# Problems at a greasy, positively charged protein surface

The target is a ribosomal protein/NADH dehydrogenase domain-containing protein from Umbelopsis, possibly one domain of it. The binder is a 73-residue minibinder.

Target sequence: MSTQKILSRLQSGLGAAKLSPNITKISVSLATKGKNECAGARHFIKEDLPGVQYNNPAVEYEIIKSPEAAVKPVLTVSFADQSTKTIDLARQQSSSICKQLLEIAA

Starting binder sequence: DDVEKEFEKLLDEFLDNFGFDDDDEDAEEIIKLVKFITEFQKYKSDKKKRKEILKEFKEFVEEVKKKKKKKKN

Folding the sequences together gives this model.
Amino acid sequence: MSTQKILSRLQSGLGAAKLSPNITKISVSLATKGKNECAGARHFIKEDLPGVQYNNPAVEYEIIKSPEAAVKPVLTVSFADQSTKTIDLARQQSSSICKQLLEIAA
Amino acid sequence: DDVEKEFEKLLDEFLDNFGFDDDDEDAEEIIKLVKFITEFQKYKSDKKKRKEILKEFKEFVEEVKKKKKKKKN
């Protein structure tokens, strides 16, 4: 895959949108071992999150991997008023995760 | 220019060594990669800063290559 294709995806992919300026942090937690219920979260981190990060560089990004297999995949969005919202990532496709993030962050 | 081409070369090296193994993938490398891309694009008119970013990016890519070699062997 060429460098030019990856830069293009970062600039124009599904996650290439400006989030609300009220968002301060995006955190994704998941299990280190490959559970089927985390597959969408792993794809989201690899395929969609880079575009979000490229287009919203002021937001803090954190990935928390746990060696415990019982850890459920969760996306947490932090706001400037110190509130948070969470999205359950289990058994979701990466496109659905990205869409939900964009809806919360509007 | 030579700085831009070297950055693209390092990015290609990272992508060639980026693992597709779900169990062993380190998502932190992806976050760092995008940070390097963002910073490099931010300082288009600052040649000194772009060279500093390149030095740091090169060190990062070498660390990723070491991790992937260990996992392949």

The site poses a mixed chemical problem. Target strand residues Leu30 and Ile63 and helix residue Ile45 offer nonpolar surface, yet the target's Arg9, Arg42, Lys46 and Lys65 bring positive charge close by. Target Gln53 and Tyr54 add polar groups, and Thr3 lies near the chain's start. A binder must cover grease without wasting charge. The starting binder meets this surface with two helices joined by an acidic loop. Every structure here is computed, and so is the direction of every binding change; no measurement confirms either.

## Binder helix 2 against the target's helix and strands

Q: With respect to the target, does the Asp22→Pro/Ile31→Leu/Thr38→Ile variant of the binder bind more tightly than the parent sequence, here the starting design?

A: No, binding is predicted to be essentially unchanged, so the parent stays as it is. Loop residue Asp22 has no steady target contact, and Pro22 only grazes His43 and Lys46. In helix 2, Ile31 touches target Tyr61, Glu62 and Ile63; Leu31 touches Leu49, Gln53 and Ile63, and the backbone hydrogen bond to Gln53 survives. Thr38 meets only Pro57, whereas Ile38 also reaches Gln53 and Tyr54. The contacts do not explain why this wider reach brings no gain.

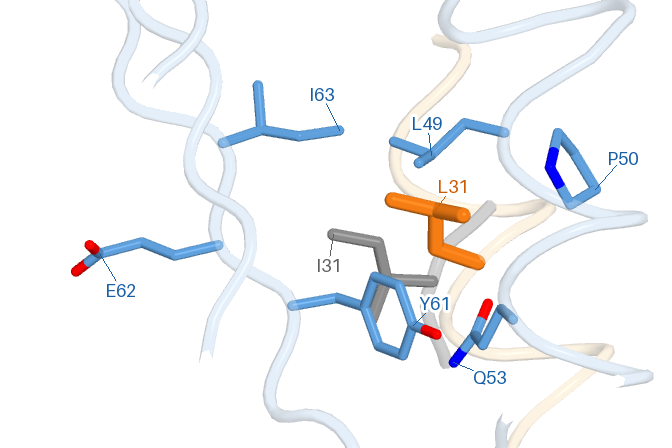
Close-up of Ile31→Leu, old side chain gray, new one orange, with target residues Leu49, Gln53, Tyr61 and Ile63 among those in blue. Dashes in these pictures mark polar contacts in a single prediction; some don't hold up in repeat predictions, and the text doesn't count them.

Q: Classify the effect of Thr38→Ile/Gln41→Glu on binding to the target as increased, decreased, or unchanged.

A: Increased, by prediction, and both substitutions are carried forward. Ile38 again extends the contact with Pro57 to Gln53 and Tyr54. One turn along helix 2, Gln41 hardly meets Tyr54, while Glu41 rests against it and hydrogen-bonds to it. Binder Phe20 also gains contact with target Met1. A likely reason is that a nonpolar side chain suits this patch better than threonine, but the pair is not separated here.

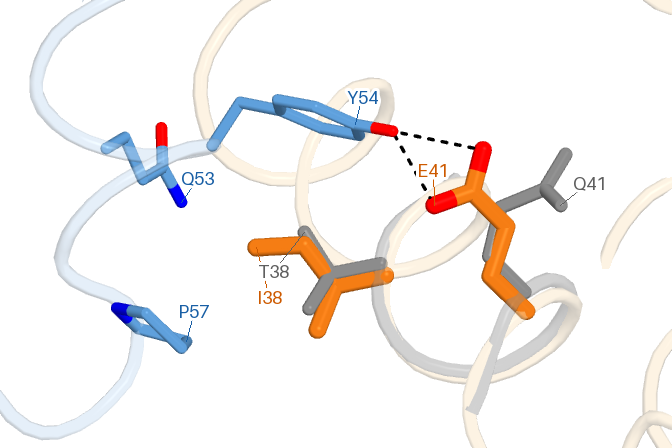
Close-up of Thr38→Ile and Gln41→Glu with target residues Gln53, Tyr54 and Pro57.

Q: True or false: Ala27→Phe/Lys35→Asn would cost the binder some of its binding to the target.

A: False; it is predicted to gain binding, and both changes join the parent. Ala27, at the start of helix 2, touches only target Ile63. Phe27 spreads over Leu30, Arg42, Ile45, Lys46, Ile63 and Lys65, plausibly because its large nonpolar ring covers grease that alanine leaves open. Lys35 barely meets Gln53; Asn35 hydrogen-bonds to it. Elsewhere, Glu25 gains a salt bridge with Lys46 and Ile37 a contact with Leu10, while Ile30 loses Pro50. The credit remains shared.

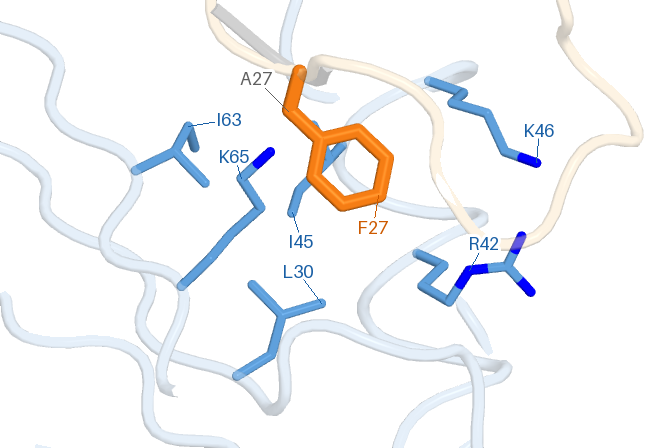
Close-up of Ala27→Phe with target residues Leu30, Arg42, Ile45, Lys46, Ile63 and Lys65.

Q: What verdict would you give Ile31→Leu/Lys44→Arg for binding the target?

A: Neutral; predicted binding is flat, and neither change is kept. Leu31 holds the backbone hydrogen bond to Gln53 and the contact with Ile63 but gives up Tyr61. Position 44 lies in a loop without steady target contact, as lysine or as arginine. Binder Leu15 picks up Thr3. The flat result fits two conservative swaps, each preserving the character of its side chain.

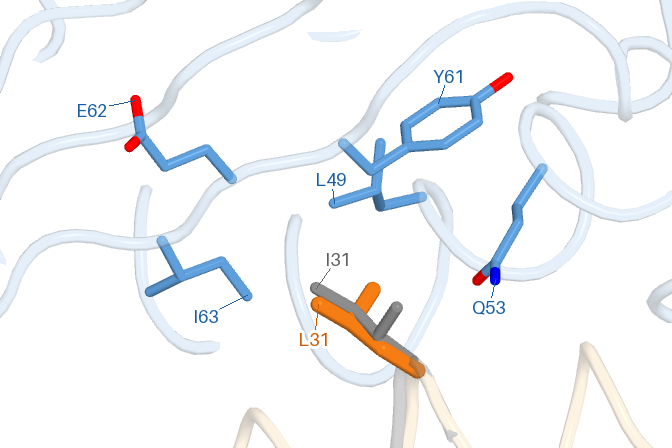
Close-up of Ile31→Leu in the updated parent with target residues Leu49, Gln53, Tyr61, Glu62 and Ile63.

## Binder helix 1 and the start of the target

Q: Would Asp1→Ser/Leu11→Met/Asp12→Glu hurt how this binder sticks to the target?

A: No, the prediction is that it helps, and all three substitutions are carried forward. Residue 1 has no steady target contact before or after. In helix 1, Leu11 touches target Thr3, while Met11 turns up against Leu7. Asp12 hydrogen-bonds to Thr3; Glu12 only brushes it in this model. Leu15 gains Thr3, and Ile37 loses Leu7. With hydrogen bonds lost and little gained, these contacts do not account for the improvement.

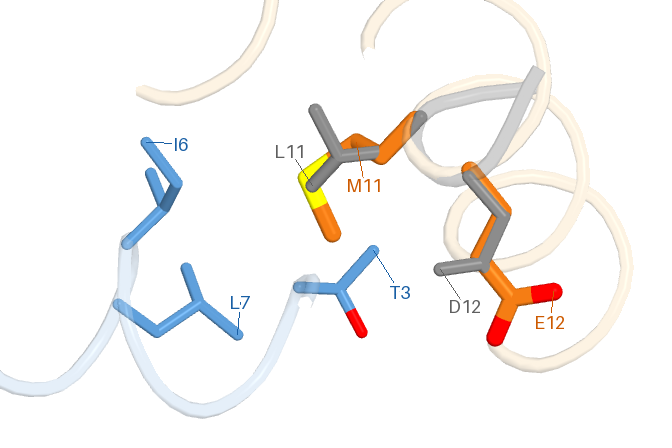
Close-up of Leu11→Met and Asp12→Glu with target residues Thr3, Ile6 and Leu7.

Q: With respect to the target, does the Leu15→Val/Asp16→Glu/Ile31→Leu variant bind more tightly than the parent sequence?

A: Yes, it is predicted to bind more tightly, and the three changes enter the parent. In helix 1, Leu15 touches target Ser2, Thr3 and Ile6, whereas the smaller Val15 touches Met1. Residue 16 makes no steady contact either way. Leu31 reproduces the contacts of Ile31: Tyr61, Ile63 and a backbone hydrogen bond to Gln53. Loop residues Asp22 and Asp23 gain backbone hydrogen bonds to Arg42. Those may contribute, but no single substitution can be credited; Ile31→Leu sat in two earlier variants with flat outcomes.

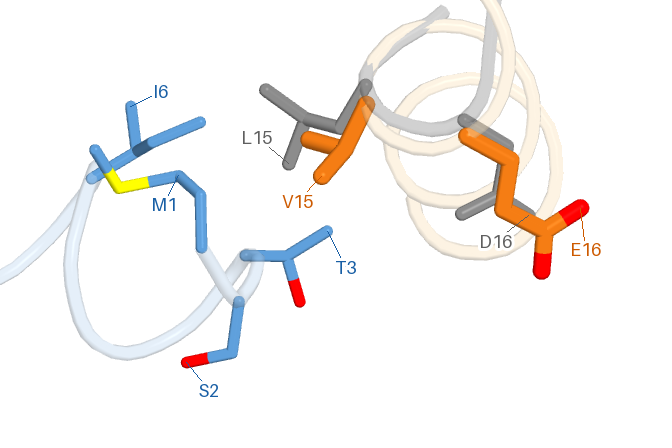
Close-up of Leu15→Val and Asp16→Glu with target residues Met1, Ser2, Thr3 and Ile6.

Q: Classify the effect of Phe18→Val/Lys70→Ala on binding to the target as increased, decreased, or unchanged.

A: Increased, as predicted, and both changes are kept. Neither residue 18, in the loop after helix 1, nor residue 70, in helix 3, has steady target contact before or after, so any benefit must be indirect. In the new model Glu8 touches Thr3, and Glu12 touches Ser2 and hydrogen-bonds to the backbone of Thr3. Against that, Met11 loses Leu7, and the backbone hydrogen bonds from Phe20 to Lys46 and from Asp22 to Arg42 disappear. The contacts do not settle the cause.

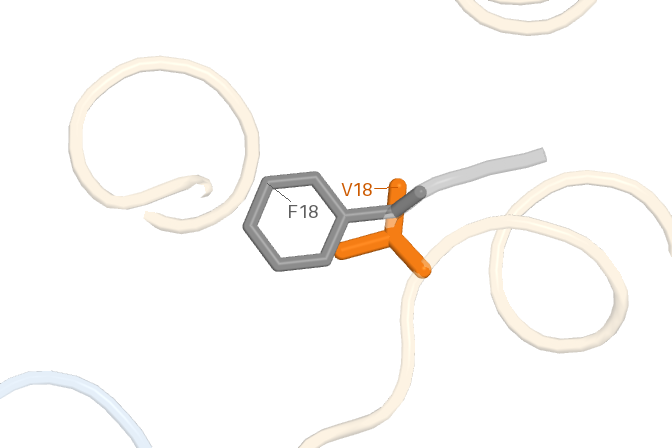
Close-up of Phe18→Val, with no target residue near enough to be drawn.

Q: True or false: Glu12→Met/Asp21→Pro would cost the binder some of its binding to the target.

A: True, a large loss of binding is predicted, and the parent is retained. Glu12 touches target Ser2 and Thr3 and hydrogen-bonds to Thr3, including its backbone; Met12 scarcely reaches Thr3. A nonpolar side chain cannot replace those hydrogen bonds, which probably matters. Loop residue Asp21 forms a salt bridge with Arg9, despite lying near the like-charged Glu47; Pro21 has a backbone hydrogen bond to Lys46 instead. Phe20 also loses Arg9 and Pro50, though Asp24 gains a salt bridge with Arg42. The two changes are not separated.

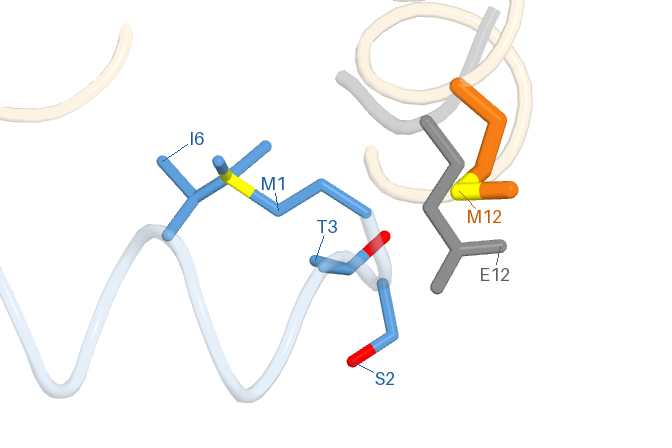
Close-up of Glu12→Met with target residues Met1, Ser2, Thr3 and Ile6.

## The acidic loop and the nonpolar patch beside it

Q: What verdict would you give Val15→Ile/Glu25→Tyr/Leu31→Arg for binding the target?

A: Unfavourable; predicted binding goes down sharply, and none of the three is kept. Ile15 trades target Met1 for Thr3 while holding Ile6. Glu25 touches Thr32 and forms a salt bridge with Lys65; Tyr25 turns to Lys46 and hydrogen-bonds to the backbone of Ile45 and Lys46. Arg31 keeps the backbone hydrogen bond to Gln53 but loses Leu31's contact with Ile63. Putting a positive charge in place of a nonpolar side chain is a plausible part of the cost, though the three share the blame.

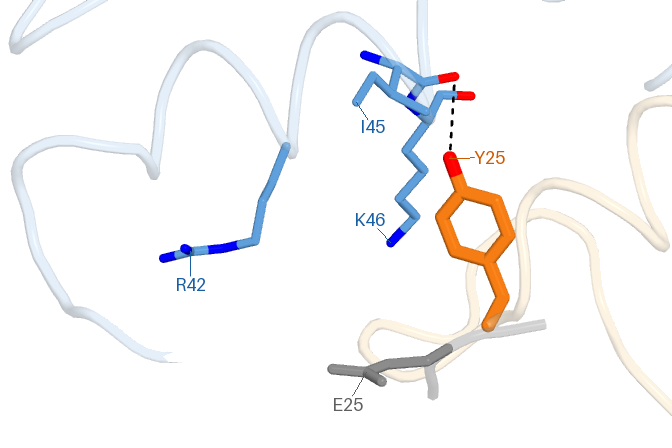
Close-up of Glu25→Tyr, the old binder laid onto the new pose, with target residues Arg42, Ile45 and Lys46.

Q: Would Leu31→Phe/Glu41→Gly hurt how this binder sticks to the target?

A: Yes, it's predicted to hurt badly, and the parent stands. Phe31 actually touches more than Leu31, adding target Leu49, Gln53 and Tyr61 to Ile63, with the backbone hydrogen bond to Gln53 intact. Gly41, however, has no side chain with which to replace Glu41's contact and hydrogen bond to Tyr54, a likely contributor. Glu8 and Glu12 also lose contacts at Ser2 and Thr3. Which substitution does more harm is unresolved.

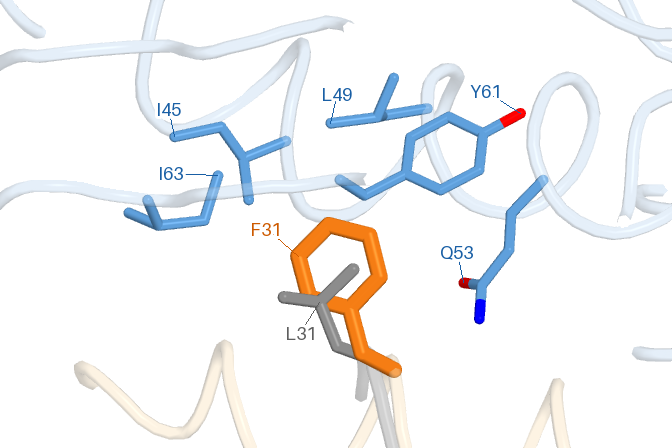
Close-up of Leu31→Phe with target residues Ile45, Leu49, Gln53, Tyr61 and Ile63.

Q: With respect to the target, does the Glu12→Ala/Phe20→Tyr/Asp21→Asn variant bind more tightly than the parent sequence?

A: No; predicted binding is far weaker, and the parent is unchanged. Ala12 only grazes Thr3, without Glu12's hydrogen bonds. In the loop, Phe20 touches target Met1, Arg9 and Pro50, while Tyr20 touches Met1, Ile6 and Lys46. Asn21 gives up Asp21's salt bridge with Arg9 and has a backbone hydrogen bond to Lys46. Losing two acidic side chains beside a positively charged surface probably costs binding, but three changes arrive together.

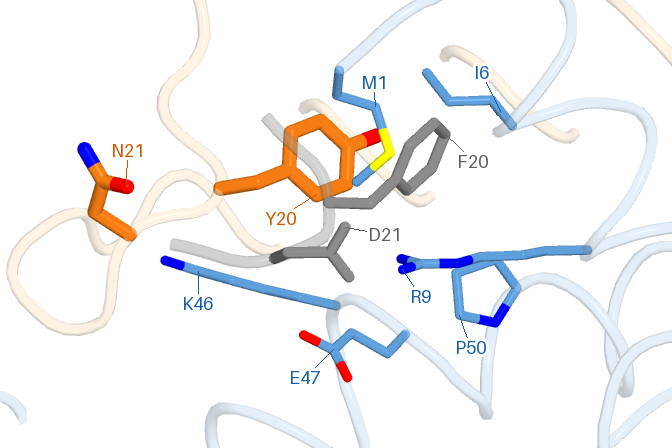
Close-up of Phe20→Tyr and Asp21→Asn with target residues Met1, Ile6, Arg9, Lys46, Glu47 and Pro50.

Q: Classify the effect of Phe20→Asn/Phe27→Met on binding to the target as increased, decreased, or unchanged.

A: Decreased, and by a wide margin in the prediction; neither change is kept. Asn20 has no steady contact where Phe20 touches target Met1, Arg9 and Pro50. Met27 still meets Leu30, Ile45, Lys46 and Lys65 but loses Arg42 and Ile63. Both substitutions remove an aromatic ring, which may be the common fault. Glu12 also loses its contact with Ser2 and its hydrogen bonds to Thr3, so the damage is not confined to the edited positions.

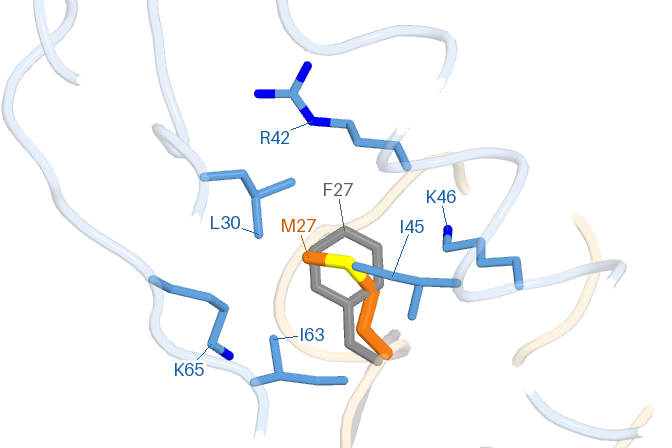
Close-up of Phe27→Met with target residues Leu30, Arg42, Ile45, Lys46, Ile63 and Lys65.

## Returning to both helices and the loop

Q: True or false: Glu12→Asp/Ile38→Val would cost the binder some of its binding to the target.

A: False; binding is predicted to be retained, with no gain, so the parent keeps Glu12 and Ile38. Asp12 still hydrogen-bonds to target Thr3, and Val38 still touches Tyr54 and Pro57, losing only Gln53. Each swap preserves the essential character, acidic at 12 and branched nonpolar at 38, which likely explains the tolerance.

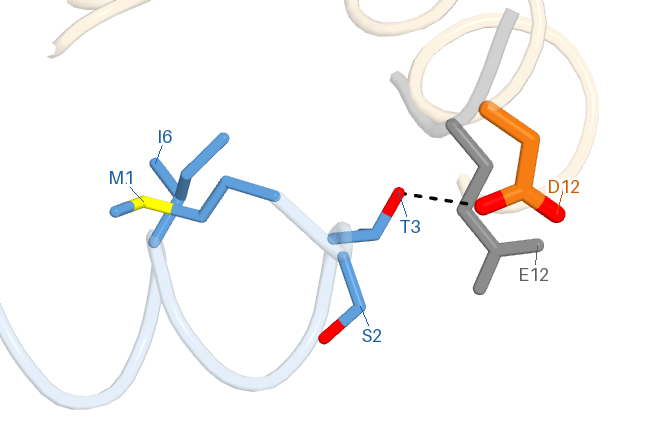
Close-up of Glu12→Asp with target residues Met1, Ser2, Thr3 and Ile6.

Q: What verdict would you give Glu25→Val/Phe27→Pro/Lys55→Arg for binding the target?

A: Unfavourable; a large drop is predicted, and nothing is carried forward. Val25 barely meets Lys46 and cannot form Glu25's salt bridge with target Lys65, though Asp26 now pairs with that lysine. Pro27 keeps Ile45, Ile63 and Lys65 but loses Leu30, Arg42 and Lys46, as expected of a smaller side chain without an aromatic ring. Residue 55, in helix 3, has no steady contact either way. The shares of 25 and 27 cannot be told apart.

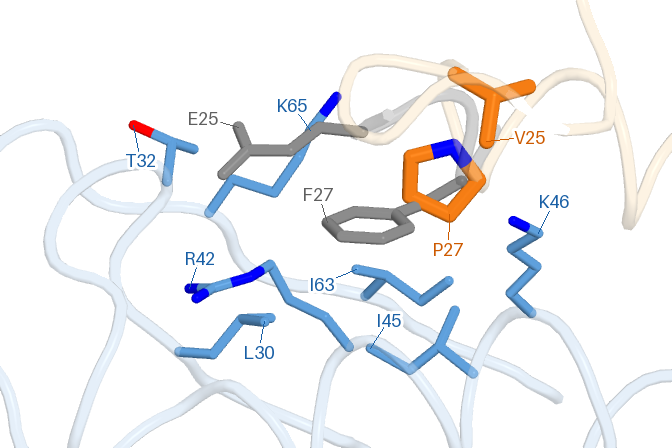
Close-up of Phe27→Pro and Glu25→Val with target residues Leu30, Thr32, Arg42, Ile45, Lys46, Ile63 and Lys65.

Q: Would Asp22→Pro/Glu25→Val hurt how this binder sticks to the target?

A: Yes, the model expects it to hurt a great deal, and the parent stays. Asp22 forms a salt bridge with target Lys46; Pro22 merely touches Lys46 and His43. Val25 has no steady contact, losing Thr32 and the salt bridge with Lys65. Removing two negative charges that face lysines is the probable reason, with their shares unknown.

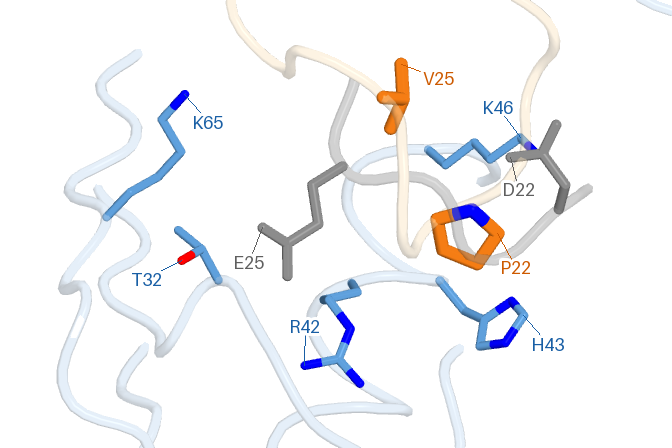
Close-up of Glu25→Val and Asp22→Pro with target residues Thr32, Arg42, His43, Lys46 and Lys65.

Q: With respect to the target, does the Phe27→Tyr/Glu41→Asn variant bind more tightly than the parent sequence?

A: No, predicted binding is essentially unchanged, and the parent is kept. Tyr27 still covers target Ile45, Lys46, Ile63 and Lys65, missing Leu30 and Arg42. Asn41 keeps the hydrogen bond to Tyr54. The retained aromatic ring and polar group plausibly explain the tolerance, even though Glu8 and Glu12 lose some contacts near Thr3.

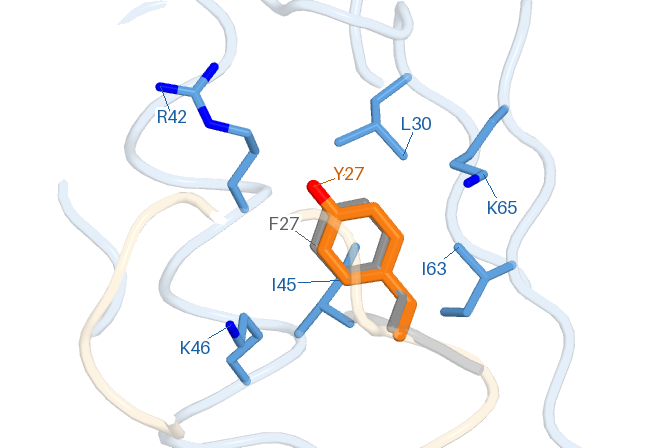
Close-up of Phe27→Tyr with target residues Leu30, Arg42, Ile45, Lys46, Ile63 and Lys65.

## The best design and what this target wants from a binder

The best design overall is the parent that took up Phe18→Val/Lys70→Ala, predicted to bind far better than the starting design.

Final binder sequence: SDVEKEFEKLMEEFVENVGFDDDDEDFEEILKLVNFIIEFEKYKSDKKKRKEILKEFKEFVEEVKKKKKAKKN

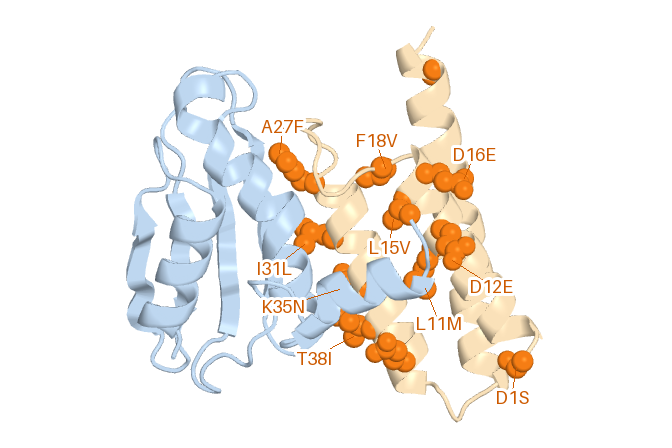
The whole final complex, target pale blue and binder pale orange, with side chains that differ from the start as orange spheres.

The predictions favor an aromatic residue at binder position 27, set against target Leu30, Ile45 and Ile63: phenylalanine arrives with a gain, tyrosine is tolerated, and methionine and proline appear only in much weaker variants. Position 38 suits isoleucine or valine beside Tyr54 and Pro57. Position 31 accepts isoleucine or leucine, while arginine and phenylalanine both fall in poor combinations. Phenylalanine at 20 is the safer choice, since tyrosine and asparagine there accompany large losses.

Polar positions need matching partners. An acid at 12 serves Thr3, and glutamate or asparagine at 41 can hydrogen-bond to Tyr54. Asparagine at 35 does the same for Gln53. In the loop, acids at 21, 22 and 25 face Arg9, Lys46 and Lys65; neutral replacements at 21 and 25 occur only in sharply weaker variants, while proline at 22 was flat in one early combination and costly in a later one.

What to avoid, then, is stripping acids from the loop, shrinking the aromatic at 27, or putting a nonpolar residue at 12. Most of these lessons come from substitutions made together, so each is a lead to test singly. The gains that came with changes at 11, 15 and 18 remain unexplained by contacts.